# Editing a nanobody against Entamoeba guanylate kinase

Target, Entamoeba guanylate kinase: MGKYQVLVLFGPSGAGKSTIMHHLMEKFPGKFSFSISHTTRKPRGKEQNGVDYYFIEEEEMKKMIEEDKFIEHAHVHTAFYGTSKMEIERIANNNQIAILDIDLQGSRQIRGKVAAFFLFIAPPSMEILEQRLRSRGTETEEQVQVRLKNALIEMEGEKEADAVVVNNVFTEGYGKIDEIIEKNLF

Starting nanobody: EVQLVESGGGLVKPGGSLRLSCAASGFSIRYWELAWFRQAPGKEREFVSAISHTGITDYVDSVKGRFTISRDNAKNSLYLQMNSLRAEDTAVYYCAARSPFSYDPFEGYYWGQGTLVTVSS

Predicted structure:
């Protein structure tokens, strides 16, 4: 249908990627689908295989990585996560675009593997990003400094993106984001 | 901005009931994982209950059978029905939300300001 199979949202933690992702799901009903990731972590509570994640053993994950079954994968804390090529094809076969909320490392892995549009979500400033990170109230000063350091690394992704949006949703709404999506993906 | 506002806390005798509400604004909760956490004075914030975007629930053992989490996506709200309350349930209760579709290790919960529940004779 369109020229892209994947919309990649990337940028630093605290920039608002998740809220933008969910907004786009609501604004453009039927156009986007969440991707069901593979993971080696165990289900939490009553999470269901094939609904929340594809829960697999570490040995199967390593085999799939070696067989190049993923467009991106990462080790996060004590578990592996990955977005499979099969999942992207499933979504494309339903005439939808897979929407992914990932980090800079994941965005770089995807390049050249699928037709993807890369949208970088920037905070209004690093000062505002710091303020947002500190307002969560659950982290030590050391944890905040680690997140700020990682955010500076993630900001390097801005120059790698197809489009950049400064997240001023509270003051400007979603209009600019919606225009970029409509112009480039529809 | 994303906001979560809790209400329904108060003073209640042991064995009593309360219903907590959490109203979300600035985003739709439809695809979000929602949770309740609580923090007693001098203690760390602890998990109480969660409900997935598909309606799957989870509870800490100490509240199973007494607390019921629910969501109403049309009203953009999360609820916690608390029955058979005990003194140890005394805490500030926090509404929380996160996207289940991000595994960015630095993406966490968005938090409400909390509502105080006191269970006392």

The site spanned target helices, strands and loops. The binder's CDR1 lay against the target helix bearing S18, T19 and H22, while CDR3 reached hydrophobic F34 and V76 and charged K17, E72 and D101 of the target. Residues are numbered sequentially along each chain, not by an antibody scheme. All structures and binding effects were computed rather than measured, and may be mistaken.

## Round 1: F106Q

Introducing F106Q in CDR3 gave tighter predicted binding. The phenylalanine had rested against target V146, R147 and N150. Glutamine instead hydrogen-bonded to N150 and kept the backbone bonds to target S13 and R147. This largely polar patch may be poorly suited to a bulky ring, although contacts also shifted elsewhere. The edit was carried forward.

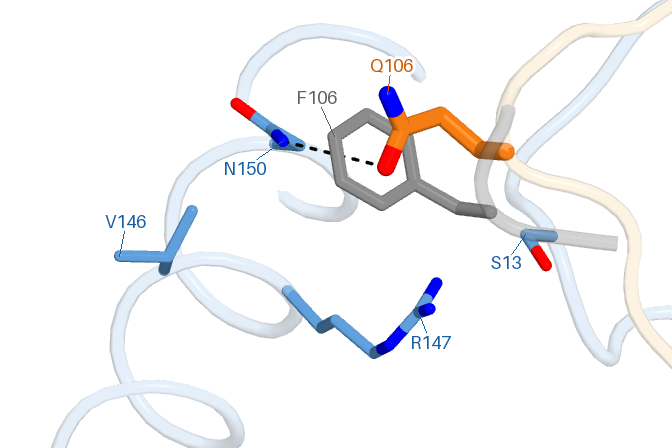
F106Q beside target S13, V146, R147 and N150, with the old side chain gray, the new one orange and target residues blue. Throughout, dashed lines are the polar contacts of just the one model drawn; only those that persist from model to model count as bonds in the text.

## Round 2: S102T+Y103Q

S102T+Y103Q rendered the binder more potent in the prediction. In CDR3, threonine kept serine's contacts with target D101 and added a hydrogen bond to its backbone. Glutamine traded tyrosine's packing against target S37 and Y53 for hydrogen bonds to S37 and the D101 backbone, plus contact with target I102. The richer bonding plausibly helped, though neither edit was tested alone. Both were kept.

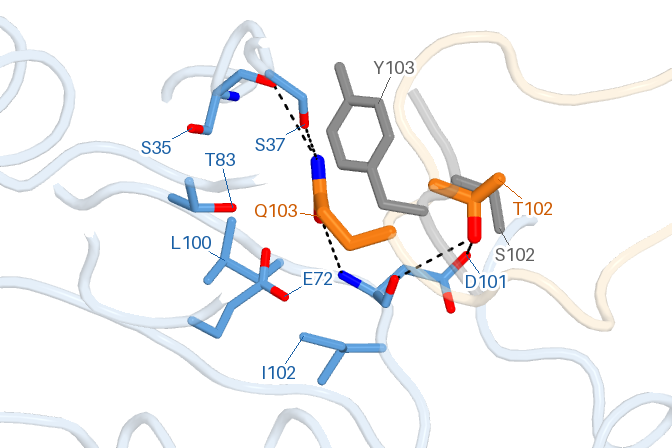
S102T+Y103Q with target S35, S37, D101 and I102.

## Round 3: Q103R

With Q103R in place, modelled binding was weaker than for the running best. Arginine still bonded to target S37 and gained a salt bridge with target E72, but lost glutamine's bonds to the target backbone at S35 and D101. The longer, charged side chain seemingly drew CDR3 away from that backbone. Glutamine stayed.

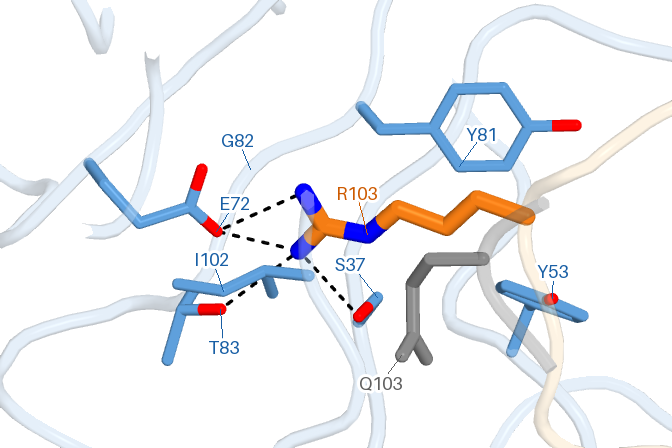
Q103R near target S37, E72, Y81 and T83, with the old binder laid onto the new pose.

## Round 4: D104S+Q106Y

Introducing D104S+Q106Y loosened predicted binding. Serine bonded to the backbone of target D103, giving up aspartate's salt bridge with target K17 and backbone pairing with target D101. Tyrosine met target V76 and D103 in place of S13 and N150. Either CDR3 edit could have been responsible, and both were dropped.

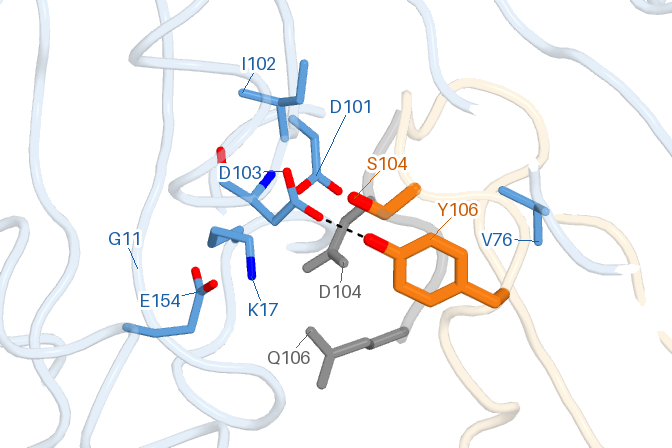
D104S+Q106Y with target K17, V76, D101 and D103.

## Round 5: I56G+S99N

I56G+S99N made the nanobody a more potent predicted binder. Glycine in CDR2 all but lost isoleucine's contact with target K46. In CDR3, where serine had engaged only target H22, asparagine hydrogen-bonded to target S18, H22 and D101. An amide both donates and accepts hydrogen bonds, which may suit this junction, but its contribution was not isolated. Both edits joined the running best.

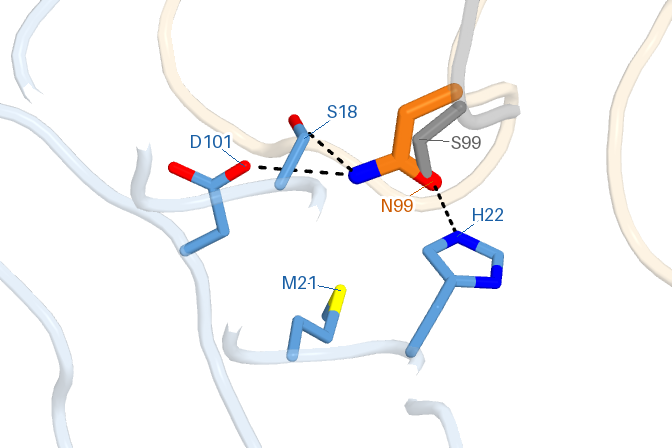
S99N among target S18, M21, H22 and D101.

## Round 6: Y31F+G108E

With Y31F+G108E, computed binding was about the same as for the running best. Either CDR1 ring lay against target F34. In CDR3, glycine had only grazed target R136, whereas glutamate formed a salt bridge with target R147 close to target E139. Attraction and repulsion may have cancelled. Neither edit was kept.

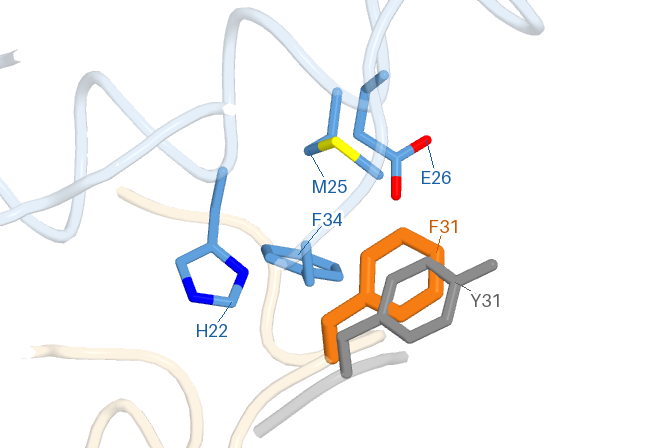
Y31F near target H22, M25, E26 and F34.

## Round 7: Y31F+Q106G

Introducing Y31F+Q106G left predicted binding steady. The CDR1 ring again met target F34. Binder Q106 by now held only a backbone bond to target S13, and glycine merely brushed target S13 and R147. This suggested that round 1 owed more to removing phenylalanine than to adding glutamine. The pair was set aside.

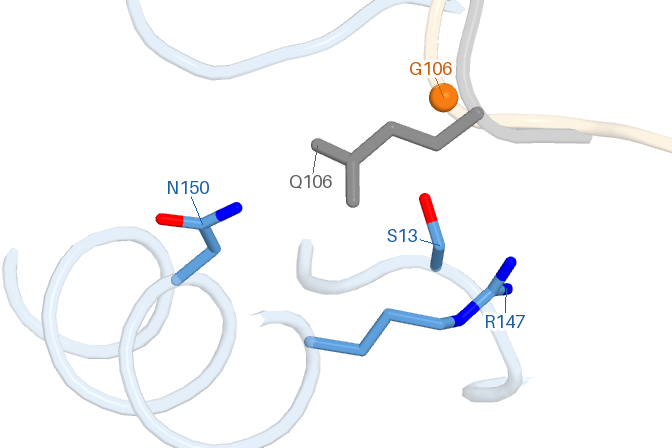
Q106G beside target S13, R147 and N150.

## Round 8: E107D

E107D rendered the binder neither more nor less potent in the model. The shorter CDR3 acid lost glutamate's salt bridges with target K17 and R136 while remaining near the like charge of target D101. Those bridges apparently brought little net benefit. Glutamate was retained.

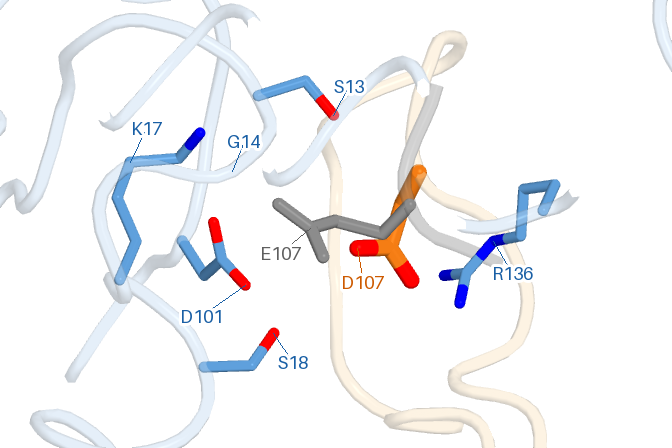
E107D with target K17, D101 and R136.

## Round 9: S28H+F101M

With S28H+F101M in place, predicted binding fell below that of the running best. Histidine in CDR1 kept serine's hydrogen bond to target E26 and added packing there. Methionine in CDR3 touched target M21 and F34, as phenylalanine had. The contacts did not explain the decline, though a flexible chain may fill this patch less well than a ring. Both edits were discarded.

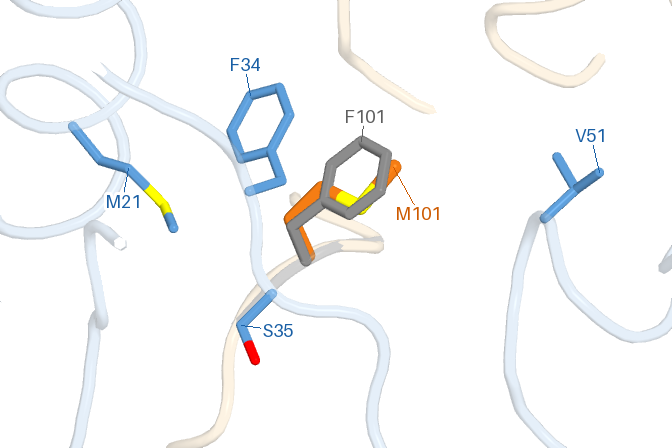
F101M beside target M21, F34, S35 and V51.

## Round 10: N99L

Introducing N99L gave far looser predicted binding. Leucine settled against target S18, M21 and F34, but could not replace asparagine's hydrogen bonds to target S18, H22 and D101. Binder S28 and W32 lost hydrogen bonds too. Covering polar groups without offering partners was probably costly, and asparagine stayed.

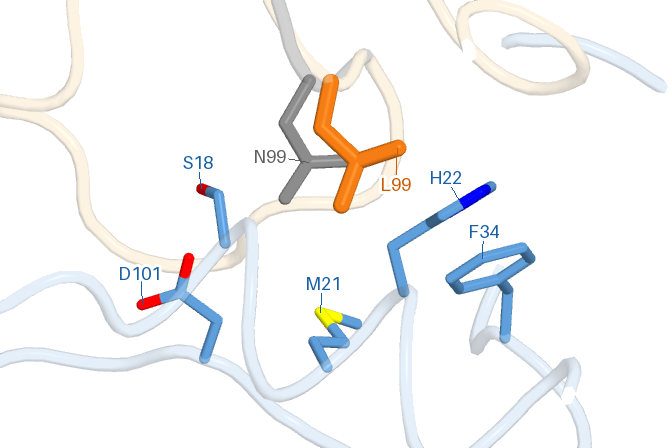
N99L among target S18, M21, H22, F34 and D101.

## Round 11: D58S

D58S left the binder's expected potency essentially unchanged. The CDR2 aspartate had leaned on G45 in a target loop, while serine found no lasting partner. That contact seemed dispensable, but the edit was not adopted.

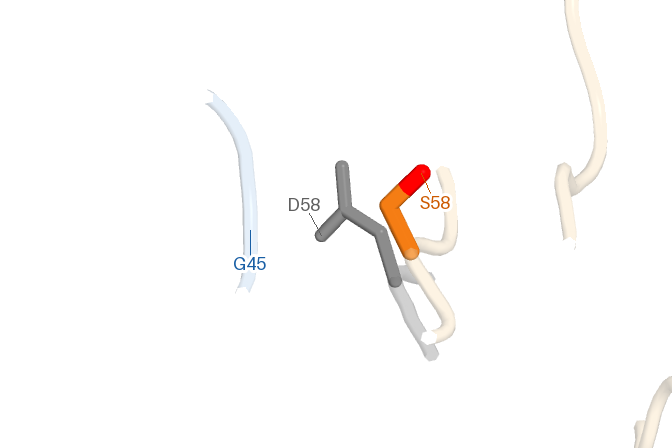
D58S near target G45.

## Round 12: T102E

With T102E in place, modelled binding was far weaker than for the running best. Threonine had bonded to both the side chain and backbone of target D101. Glutamate bonded to target S18 instead and put a negative charge beside D101, probably adding repulsion to the lost bonds. The edit was rejected.

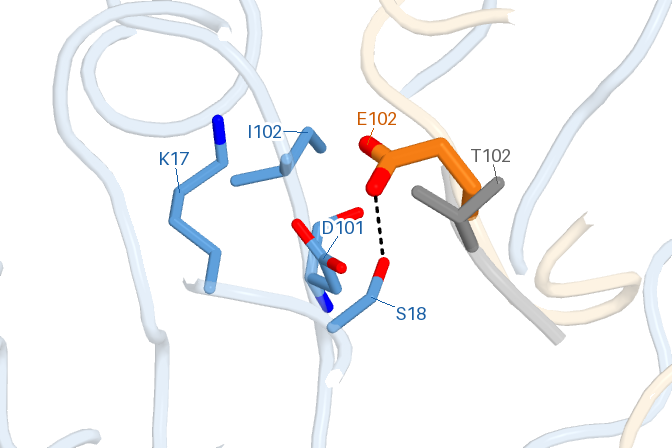
T102E with target K17, S18, D101 and I102.

## Round 13: T102Y

Introducing T102Y greatly loosened predicted binding. Tyrosine only skimmed target Y53 and D101, forfeiting threonine's hydrogen bonds, and binder F101 lost contact with target M21. Since tyrosine is uncharged, size and bonding geometry evidently mattered here too. Threonine remained.

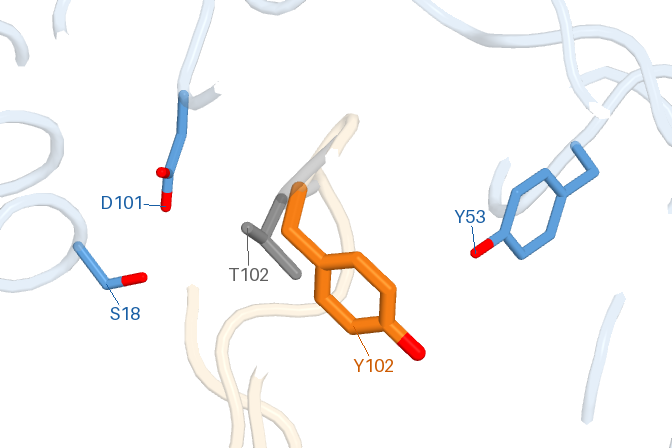
T102Y beside target S18, Y53 and D101.

## Round 14: E107N

E107N made the binder no more or less potent in the prediction. Asparagine scarcely reached target S18, shedding both the salt bridges with target K17 and R136 and the repulsion from target D101. As with aspartate, the bridges appeared expendable. The running best was unchanged.

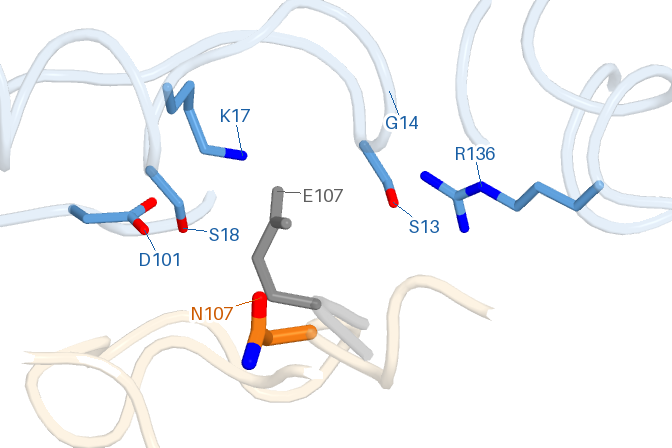
E107N with target K17, S18, D101 and R136.

## Round 15: W32Y

With W32Y, computed binding roughly matched the running best. The CDR1 tryptophan had covered target S18, T19 and H22 and hydrogen-bonded to H22. Tyrosine kept only the H22 packing, but binder Y31 gained contacts with target H22 and M25, perhaps compensating. Tryptophan was retained.

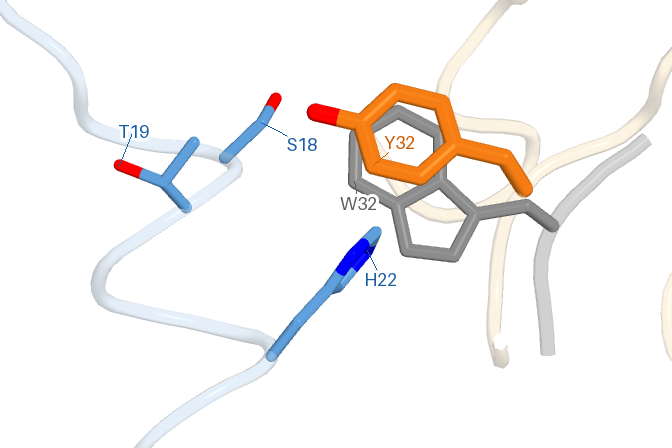
W32Y against target S18, T19 and H22.

## Round 16: F101K

Introducing F101K produced much looser predicted binding. Lysine still lay against target M21 and F34, while binder W32 lost its hydrogen bond to target H22. The likely cost was replacing a rigid hydrophobic ring with a charged chain that prefers water. Phenylalanine stayed.

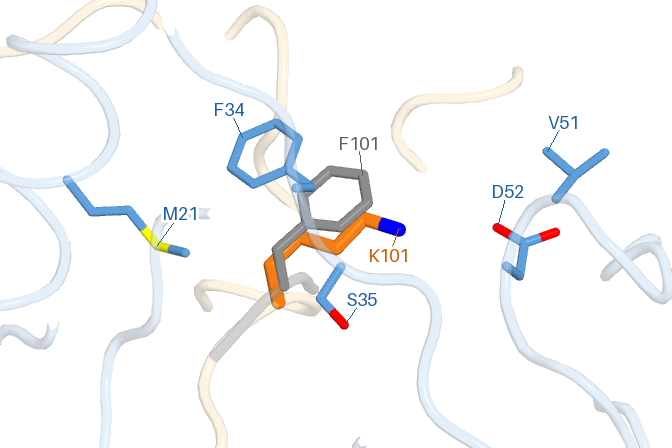
F101K beside target M21, F34, V51 and D52.

## Round 17: D58Y

D58Y left the binder about equally potent in the model. Like serine, tyrosine lost the contact with target G45 and formed no stable replacement, again suggesting that this CDR2 position contributed little. It was not carried forward.

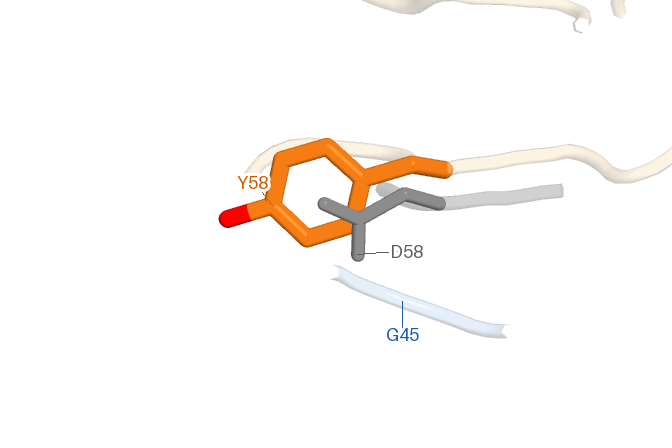
D58Y near target G45.

## Round 18: T102Y+D104Q

With T102Y+D104Q in place, predicted binding was far weaker than for the running best. Tyrosine touched target D101 without threonine's hydrogen bonds. Glutamine met target E72, A74 and V76, abandoning aspartate's links to target K17 and D101. T102Y alone had already caused a large loss, so the effect of D104Q remained unclear. Both were dropped.

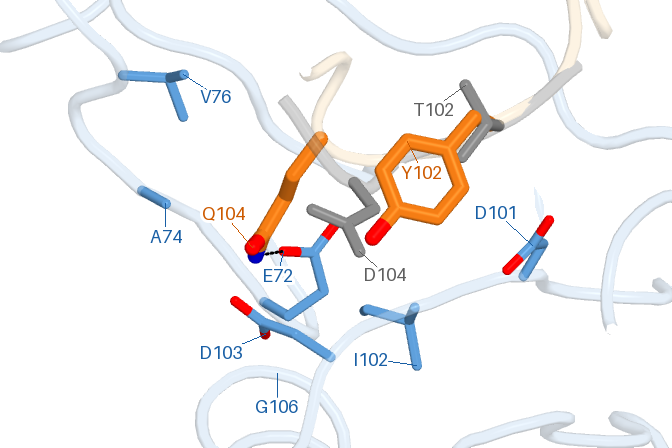
T102Y+D104Q near target E72, A74, V76 and D101, with the old binder laid onto the new pose.

## The final design and what the target favors

The overall best was the round 5 design, carrying I56G+S99N+S102T+Y103Q+F106Q. It was predicted to bind far better than the starting nanobody, with moderate confidence in the modelled interface.

Final nanobody: EVQLVESGGGLVKPGGSLRLSCAASGFSIRYWELAWFRQAPGKEREFVSAISHTGGTDYVDSVKGRFTISRDNAKNSLYLQMNSLRAEDTAVYYCAARNPFTQDPQEGYYWGQGTLVTVSS

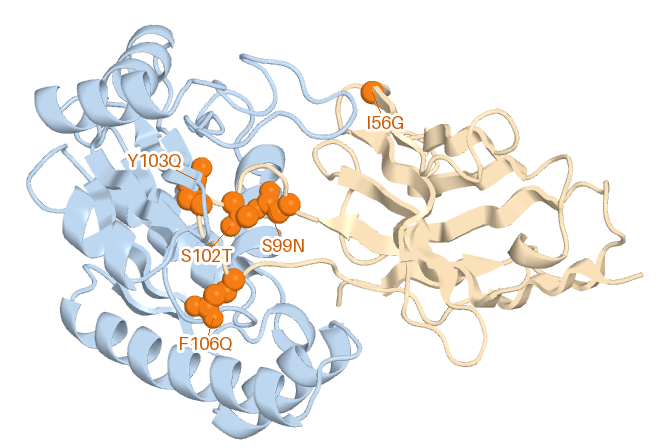
The final complex, with the target pale blue, the binder pale orange and side chains that differ from the start as orange spheres.

The predictions favored a CDR3 that hydrogen-bonded closely around target D101. Its core was a small amide at binder position 99, bridging target S18, H22 and D101, a compact hydroxyl residue at 102, and a neutral amide at 103 reaching target S37 and the D101 backbone. Phenylalanine at binder position 101 suited target M21 and F34. Aspartate at binder position 104, facing target K17, also appeared preferable, although it was changed only in paired edits.

The predictions disfavored leucine at binder position 99, lysine at 101, an acid or large ring at 102, arginine at 103 and probably aromatic rings at 106. Binder positions 31, 32, 58, 107 and 108 tolerated the substitutions tried. Overall, well-fitted hydrogen bonds beside a hydrophobic anchor seemed to count for more than additional salt bridges.